This target is the S4 domain-containing protein YaaA from Lactococcus, and the chain modelled here may be only one domain of it. S4 domains are generally known for binding RNA.

Target sequence: MQNYILFEEYITLGKLLKELGLIATGGQAKAFLAAHEGDVFYNHTPETRRGKKCWEGDLLEIPSLDVAVTFCLASKEEMAEHVAQKEEKMRVAALVKKMNEENKASKPAKKVAPRFPGRR

The site is mostly loop. It includes Glu9, the run from Phe41 to Glu47, then Arg49, Lys52, Trp55 and Glu56, with Gly57 and Asp58 on strands. Acidic, basic, aromatic and small polar groups sit close together there, so a binder meets both charges within a short distance.

The binder is an 89-residue minibinder that meets the site with two helices, called here the first and the second. The starting design had no reliable predicted placement on the target.

Starting binder: SKALRLFARYLADAMRRLARRLERFLRLYREAAEEGSEEAMREAVEEFRDFLREEAKAFKENYRRMLKEYAEEKRAKRSGKGGGHHHHQ

This is the structural model for those sequences.
């Protein structure tokens, strides 16, 4: 059993599947749920809808994939960490965009991995 | 009985879900009324109604599962105990 931290009042099942890494894009949610029909349970009830809202205190299970998730509202501390991580992702995304613009003009060598130490 | 205990836990969890969603519904309805937003009031009602429909479906399925598991537990006890020890009238 793992706790999924909600930073809004709910998350849709399709978005949750993406956040758990079970699908790469939101568009894949319908195919995933169809392929796993009869193996996805929300509050002990079969669920097949990618738009299903997952609320605090509820339970999502996918037994064949050993997935069991309960939903918890973010604490003040967890919300602060979430905001900081979101800002970092935006900074990284802006860097990648800048690098892609440079790649159009030239093909620079790939950056060395040590720029992202394990602390983060 | 394990089946009965699991169903009792399901019921307790269902009541907790109902309490959380009723509270959300009442908050959204009040906020919509303060805004004068008929659309927001309608959305709040539809959300709570959809929740109630989902809970009714879940109850039926979990009740049926409890009955099935309870019957299986009785069958397993008969097999494990020679099929008759606890059926004296």
């Amino acid at each position: 059993m793992q706790n999924y931290i909600l930073f809004e009042e709910y998350i849709t099942l399709g978005k949750l599947l993406k956040e758990l890494g079970l699908i790469a894009t939101g568009g894949q949610a319908k195919a995933f749920l169809a392929a796993h029909e009869g193996d996805v349970f929300y509050n002990h009830t079969p669920e097949t809808r990618r738009g299903k809202k997952c609320w605090e205190g509820d339970l999502l299970e996918i037994p064949s994939l050993d997935v069991a998730v309960t939903f918890c509202l973010a604490s003040k501390e967890e919300m602060a960490e979430h905001v900081a991580q979101k800002e970092e992702k935006m900074r990284v995304a802006a860097l990648v965009k800048k690098m892609n613009e440079e790649n159009k003009a030239s093909k620079p060598a790939k950056k060395v991995a040590p720029r992202f130490p394990g602390r983060r | 009985s394990k089946a009965l205990r699991l169903f009792a836990r399901y019921l307790a969890d269902a009541m907790r879900r109902l309490a959380r969603r009723l509270e959300r519904f009442l908050r959204l309805y009040r906020e919509a009324a303060e805004e004068g937003s008929e659309e927001a009031m309608r959305e709040a009602v539809e959300e709570f109604r959809d929740f109630l429909r989902e809970e009714a479906k879940a109850f039926k399925e979990n009740y049926r599962r409890m009955l099935k598991e309870y019957a299986e537990e009785k069958r397993a006890k008969r097999s494990g105990k020679g099929g008759g020890h606890h059926h004296h009238q």

Structures and outcomes alike were computed, not measured, so every statement about binding is a prediction, and whether any of these designs really binds is unknown.

## Met15 and Arg16

Following methionine 15 to proline and arginine 16 to valine on the first helix, the complex showed far better predicted binding. Both changes were carried forward as the new baseline. Neither new side chain made a lasting contact with the target, so any benefit was probably indirect, perhaps through proline's restriction of the helix backbone. The pair was made together, and the credit cannot be divided.

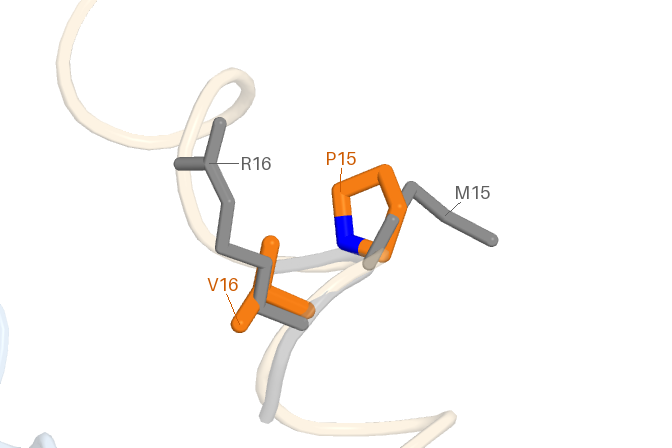
Methionine 15 to proline and arginine 16 to valine on the binder, old side chains gray and new ones orange, with no target residue (blue) close enough to be drawn. The close-ups each come from a single predicted structure, whose polar contacts are dashed; the text counts only contacts that most of the models share.

## Lys57 and Glu61

Introduced into the baseline, lysine 57 to glutamine and glutamate 61 to phenylalanine, both on the second helix, produced a predicted loss in binding. The baseline stayed. Lys57 had sat near the target's Arg49, like charge facing like, and Gln57 touched nothing steadily. Phe61 kept the contact with target Thr45 and added Pro46. Binder Arg24 also gained a salt bridge with target Glu9, but Arg9 left His44 and Arg65 left Pro46. The lost arginine contacts may have outweighed the gains.

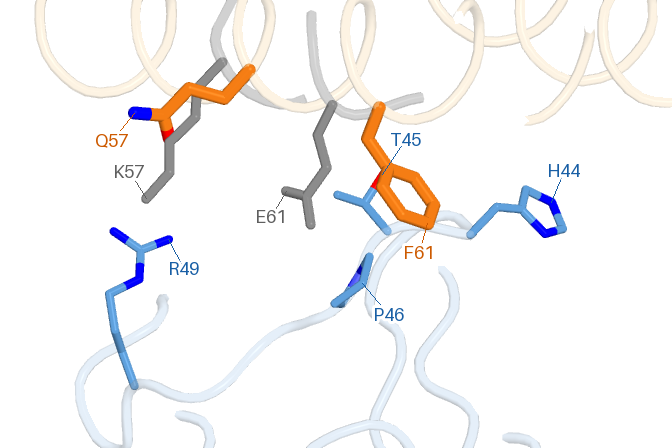
Lysine 57 to glutamine and glutamate 61 to phenylalanine on the binder, near target His44, Thr45, Pro46 and Arg49.

## Tyr10 and Glu54

With tyrosine 10 to tryptophan and glutamate 54 to alanine installed, the binder was predicted to be far inferior, and the baseline was kept. Tyr10, on the first helix, had rested against target His44. Glu54, on the second, had formed salt bridges with target Arg49 and Lys52. The variant had no dependable predicted placement, so its new contacts could not be read. Alanine cannot pair with those two basic residues, but tryptophan's larger ring may also have been at fault.

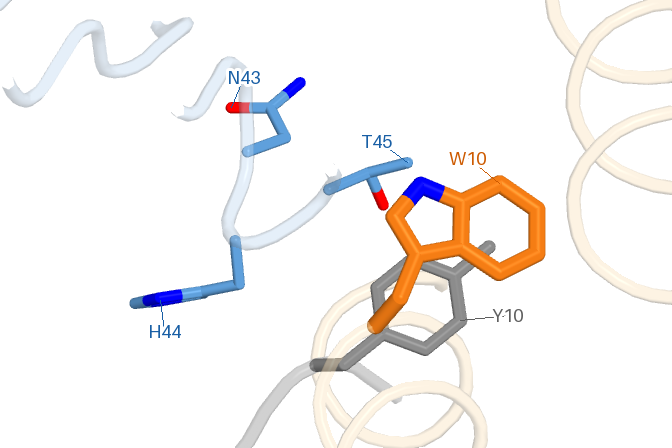
Tyrosine 10 to tryptophan on the binder, near target Asn43, His44 and Thr45.

## Glu46 and Glu55

The variant with glutamate 46 to arginine and glutamate 55 to serine was predicted to grip the target far more loosely than before. Neither change was kept. Both glutamates lie on the second helix, and neither had touched the target steadily. The model gave no trustworthy placement for the variant, and the contacts do not explain why.

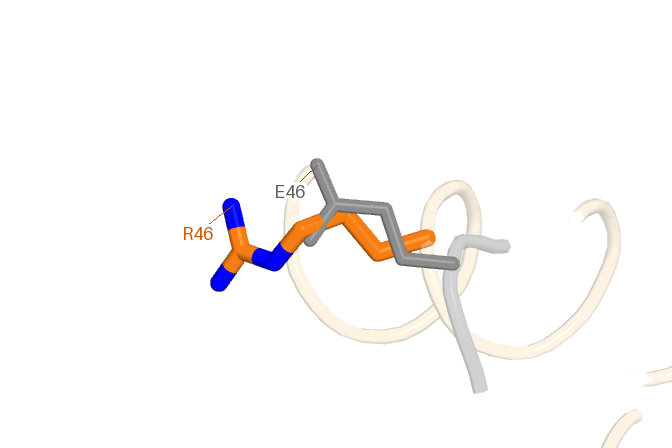
Glutamate 46 to arginine on the binder, laid onto the earlier design's pose, with no target residue close enough to be drawn.

## Tyr10 to leucine

Following tyrosine 10 to leucine alone, the complex showed far worse predicted binding, and the baseline stood. Tyr10's contact with target His44 gave way to a slight one with Asn43. Elsewhere, binder Leu6 reached His44, Arg20 paired with Glu56 and Arg24 with Glu9, while Arg17 lost Asn43 and Arg65 lost Pro46. New salt bridges did not rescue the variant, which suggests that the aromatic ring mattered here.

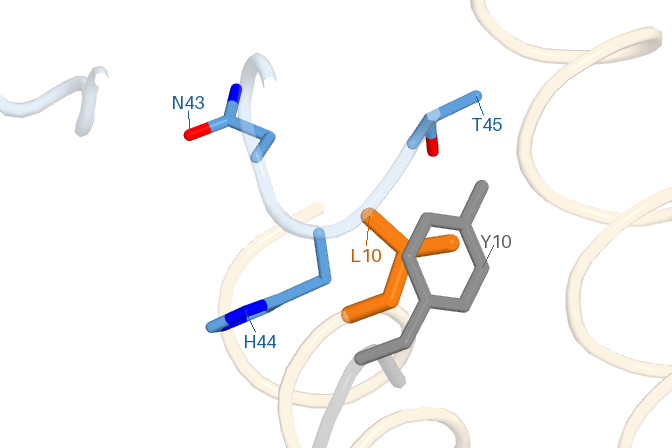
Tyrosine 10 to leucine on the binder, near target Asn43, His44 and Thr45.

## Glu54 to aspartate

Introduced into the baseline, glutamate 54 to aspartate produced a large predicted loss in binding and was dropped. The change kept the negative charge that had paired with target Arg49 and Lys52, but shortened the side chain. No firm placement was predicted afterwards. Charge alone therefore seemed insufficient, and the shorter reach is a likely reason.

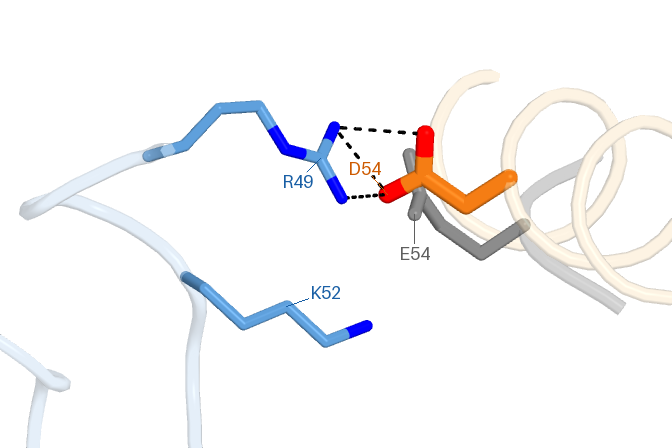
Glutamate 54 to aspartate on the binder, near target Arg49 and Lys52.

## Arg21 and Asn62

With arginine 21 to isoleucine and asparagine 62 to tyrosine installed, the binder was expected to be far inferior, and the baseline remained. Arg21, on the first helix, had lain against target Trp55, and Asn62, on the second, had hydrogen-bonded to Thr45. The variant's placement could not be trusted. Isoleucine lacks arginine's charge and tyrosine is much bulkier than asparagine, but this pair cannot show which change did the harm.

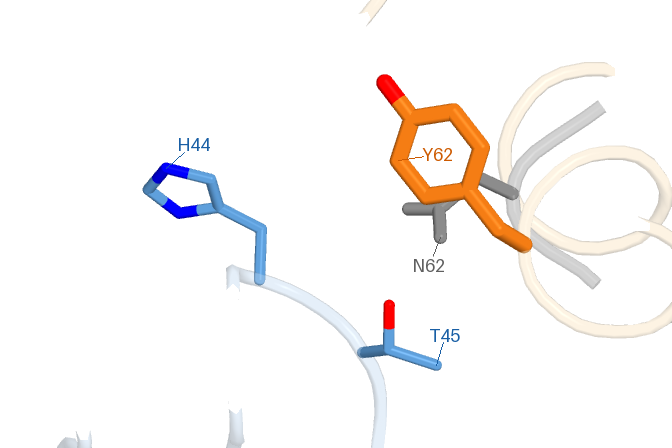
Asparagine 62 to tyrosine on the binder, laid onto the earlier design's pose, near target His44 and Thr45.

## Arg9 and Arg17

The variant with arginine 9 to asparagine and arginine 17 to asparagine had a looser predicted grip than before, so the baseline was unchanged. On the first helix, Arg9 had covered target His44 and Arg17 had covered Asn43. Asn9 only grazed His44, and Asn17 made faint contact with Asn43, Gly57 and Asp58. Binder Asp13 moved onto His44 and Arg20 gained a salt bridge with Asp58, while Glu61 lost Thr45. The shorter asparagines probably covered less of the surface, though the two effects were not separated.

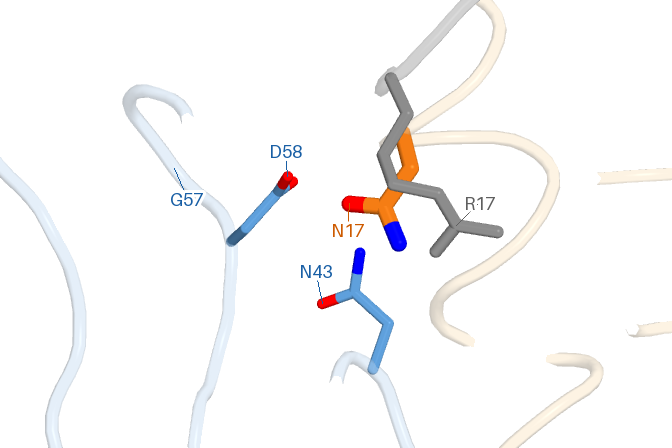
Arginine 17 to asparagine on the binder, near target Asn43, Gly57 and Asp58.

## Lys57 to arginine

Following lysine 57 to arginine, the complex showed better predicted binding, and the change was carried forward into a new baseline. Lys57 had only sat near target Arg49, with like charges facing. Arg57 still faced that charge, but it also lay against Arg49 and formed a salt bridge with target Glu47. The new pairing with an acidic partner probably helped offset the repulsion.

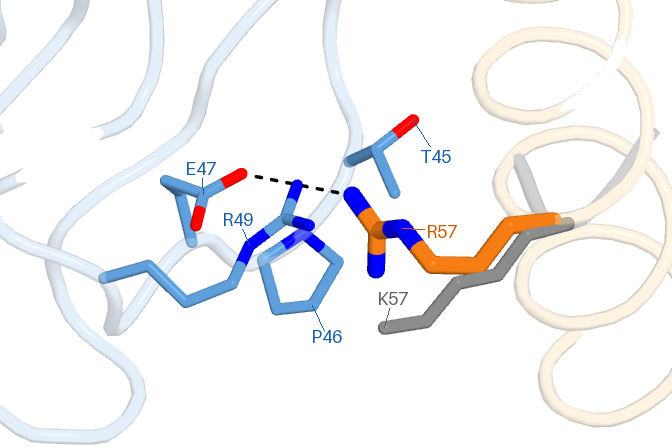
Lysine 57 to arginine on the binder, near target Thr45, Pro46, Glu47 and Arg49.

## Arg21 to phenylalanine

Introduced into the new baseline, arginine 21 to phenylalanine produced a large predicted loss in binding and was not kept. Arg21 had lain against target Trp55, where an aromatic replacement might look natural. Yet the variant had no reliable placement. Since phenylalanine and Arg21 differ most plainly in charge, the positive group may have mattered as well as the contact.

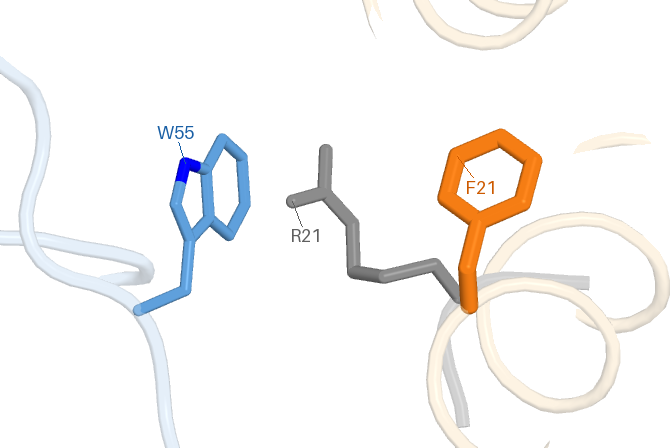
Arginine 21 to phenylalanine on the binder, laid onto the earlier design's pose, near target Trp55.

## Arg9 and Glu54

With arginine 9 to glutamine and glutamate 54 to leucine installed, the binder was predicted to be far inferior, and the baseline held. Arg9 had covered target His44. Glu54 had bridged Arg49 and Lys52, despite lying near the like-charged Glu47 of the target. No confident arrangement remained. Leucine cannot form those salt bridges, which may be part of the reason, but the glutamine change came with it.

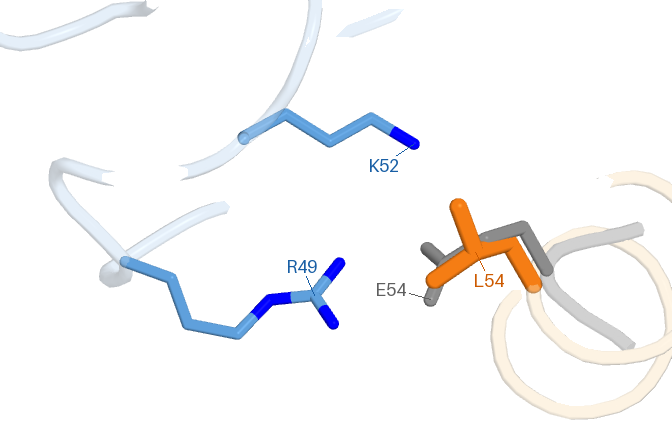
Glutamate 54 to leucine on the binder, laid onto the earlier design's pose, near target Arg49 and Lys52.

## Glu54 to lysine

The variant with glutamate 54 to lysine was predicted to hold the target far more loosely than before, and the change was discarded. It put a positive charge where a negative one had paired with target Arg49 and Lys52. The predicted placement was lost, as would be expected if like charges now repelled each other.

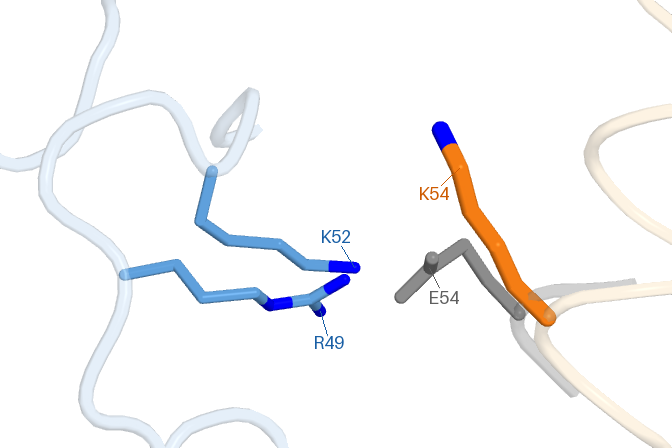
Glutamate 54 to lysine on the binder, laid onto the earlier design's pose, near target Arg49 and Lys52.

## Val16 to lysine

Following valine 16 to lysine, the complex showed essentially unchanged predicted binding, and the baseline kept its valine. Neither side chain made a steady contact with the target. This position probably faces away from the interface closely enough to accept either a greasy or a charged residue.

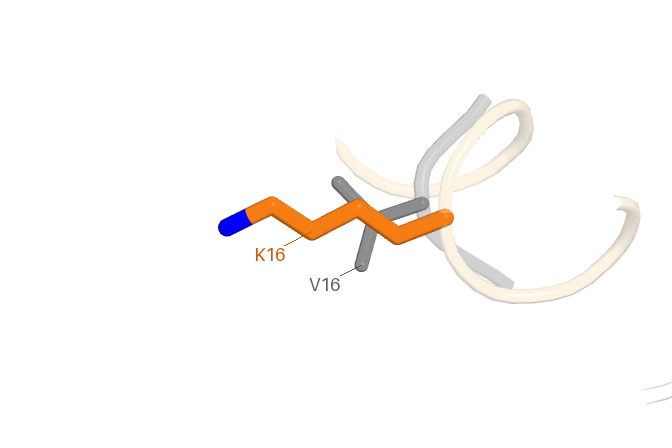
Valine 16 to lysine on the binder, with no target residue close enough to be drawn.

## Arg65 to lysine

Introduced into the baseline, arginine 65 to lysine produced a large predicted loss in binding and was left out. From the second helix, Arg65 had hydrogen-bonded to the backbone of target His44 and lain against Pro46. Lysine kept the charge, but the placement was no longer dependable. Lysine lacks arginine's broad, flat end group, which may be what this spot used.

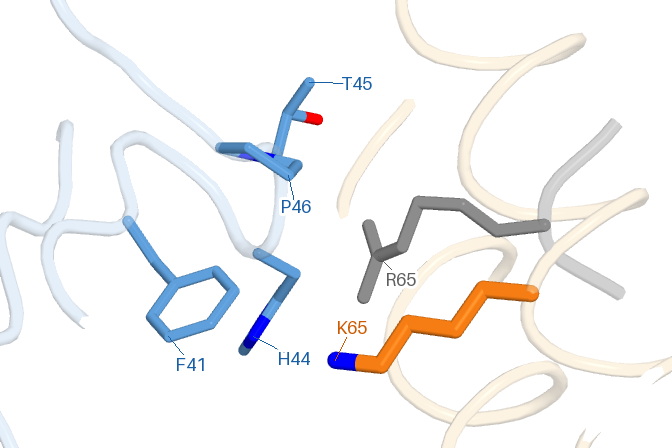
Arginine 65 to lysine on the binder, near target Phe41, His44, Thr45 and Pro46.

## Tyr10 to phenylalanine

With tyrosine 10 to phenylalanine installed, the binder was predicted to be superior, and the change joined the baseline. Tyr10 had rested against target His44. Phe10 lay against Asn43 instead, and binder Leu6 took up the contact with His44. Phenylalanine keeps the ring and loses only the hydroxyl, so the hydroxyl was apparently not needed.

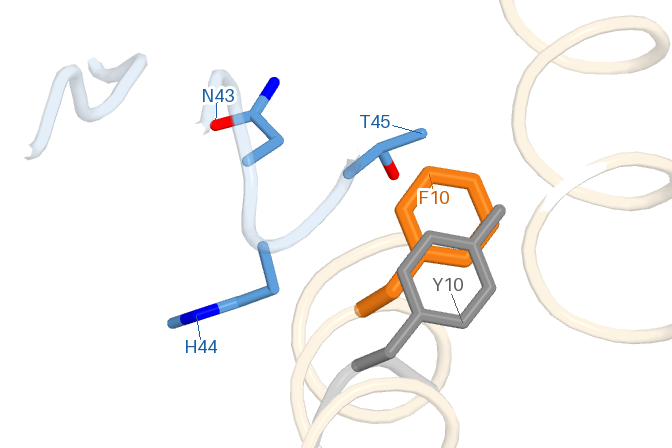
Tyrosine 10 to phenylalanine on the binder, near target Asn43, His44 and Thr45.

## Arg20 to glutamate

The variant with arginine 20 to glutamate had a far looser predicted grip than before, and the baseline stayed. On the first helix, Arg20 had paired with target Asp58, hydrogen-bonded to the backbone of Glu56 and lain against Glu56 and Gly57. Glutamate reversed the charge beside two acidic residues, and repulsion probably contributed to the loss of a reliable placement.

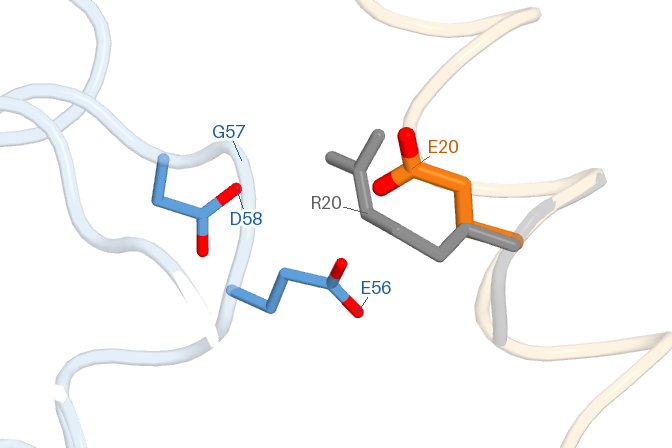
Arginine 20 to glutamate on the binder, laid onto the earlier design's pose, near target Glu56, Gly57 and Asp58.

## Arg65 to tyrosine

Following arginine 65 to tyrosine, the complex showed about the same predicted binding, so the baseline kept its arginine. Arg65 had rested against target Pro46. Tyr65 did too, and also reached Phe41. A flat aromatic ring could apparently stand in for arginine's flat end group.

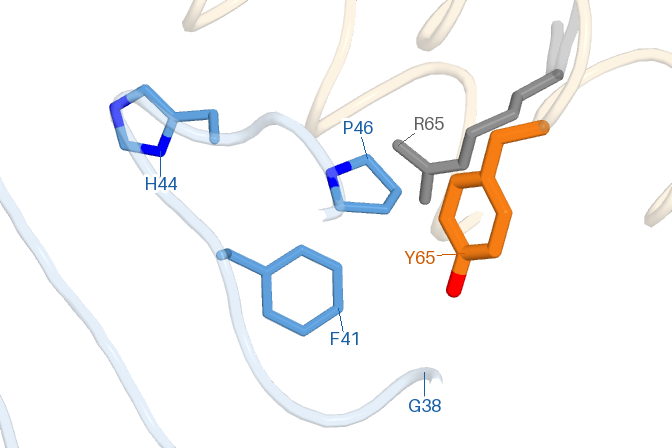
Arginine 65 to tyrosine on the binder, near target Gly38, Phe41, His44 and Pro46.

## Arg20 and Arg21

Introduced into the baseline, arginine 20 to tyrosine and arginine 21 to phenylalanine produced a large predicted loss in binding, and neither was kept. Arg20 had served target Glu56, Gly57 and Asp58, and Arg21 had covered Trp55. The variant had no firm placement. Two positive charges were removed beside an acidic patch, a plausible cause, though the pair does not divide the blame.

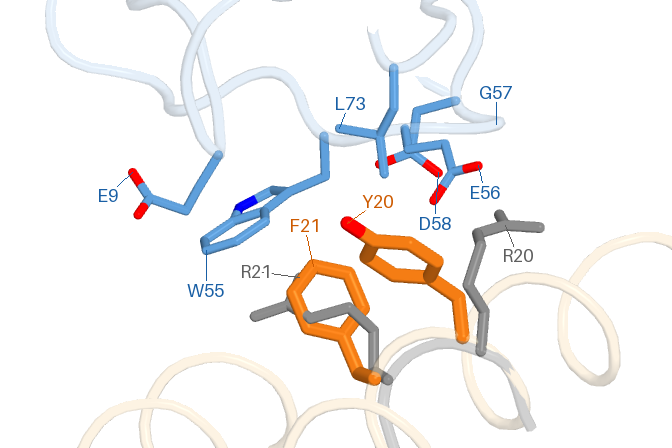
Arginine 20 to tyrosine and arginine 21 to phenylalanine on the binder, laid onto the earlier design's pose, near target Glu9, Trp55, Glu56, Gly57, Asp58 and Leu73.

## Arg20 to phenylalanine

With arginine 20 to phenylalanine installed, the binder was predicted to be far inferior, and the baseline remained. The change removed the group that had paired with target Asp58 and hydrogen-bonded to the backbone of Glu56. No trustworthy placement followed. An uncharged ring can do neither job, which probably explains much of the loss.

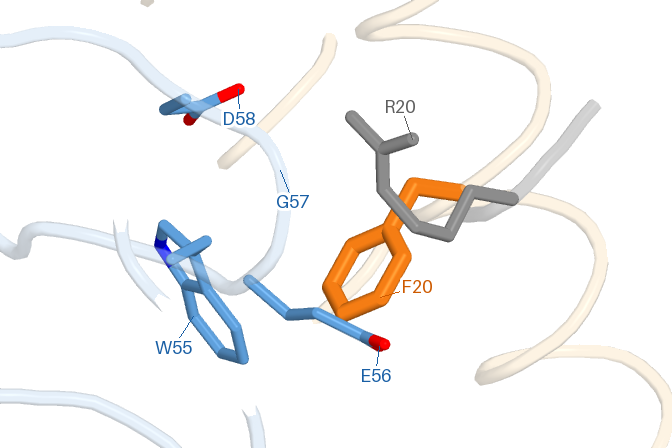
Arginine 20 to phenylalanine on the binder, laid onto the earlier design's pose, near target Trp55, Glu56, Gly57 and Asp58.

## The design that stood at the end

The overall best was the baseline set by tyrosine 10 to phenylalanine. It also carried proline 15, valine 16 and arginine 57, and was predicted to bind far better than the start, with a confident interface.

Final binder: SKALRLFARFLADAPVRLARRLERFLRLYREAAEEGSEEAMREAVEEFRDFLREEARAFKENYRRMLKEYAEEKRAKRSGKGGGHHHHQ

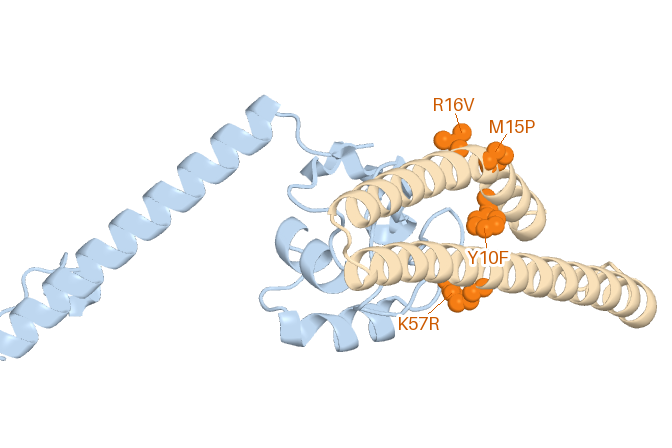
The whole final complex, target pale blue and binder pale orange, with the side chains that differ from the start as orange spheres.

## What this target wants from a binder

The predictions favor a first helix that brings arginine to the acidic edge of the site. Arginine 20 served target Glu56, Gly57 and Asp58, and neither glutamate nor phenylalanine could replace it. Arginine 21 covered Trp55, and phenylalanine failed there too. Position 10 favored a phenylalanine ring over tyrosine, and leucine did badly. Tryptophan also did badly, but only alongside a change at position 54.

On the second helix, the predictions favor glutamate at 54, to pair with target Arg49 and Lys52. Aspartate and lysine each failed alone, and alanine and leucine failed in pairs. Arginine suited 57, where it reached target Glu47. At 65 a flat group seemed to matter, with arginine and tyrosine about equal and lysine far worse.

Other lessons are less certain. Arginines 9 and 17 looked useful over His44 and Asn43, but were never tested singly. Asparagine 62 hydrogen-bonded to Thr45, yet was changed only together with arginine 21. Proline 15 and valine 16 came as a pair, and 16 later accepted lysine. Glutamates 46 and 55 touched nothing, yet changing both was costly, so positions away from the contacts deserve care. Above all, the predictions advise against swapping a charged residue that has an opposite-charged partner for a greasy one, or for one of reversed charge.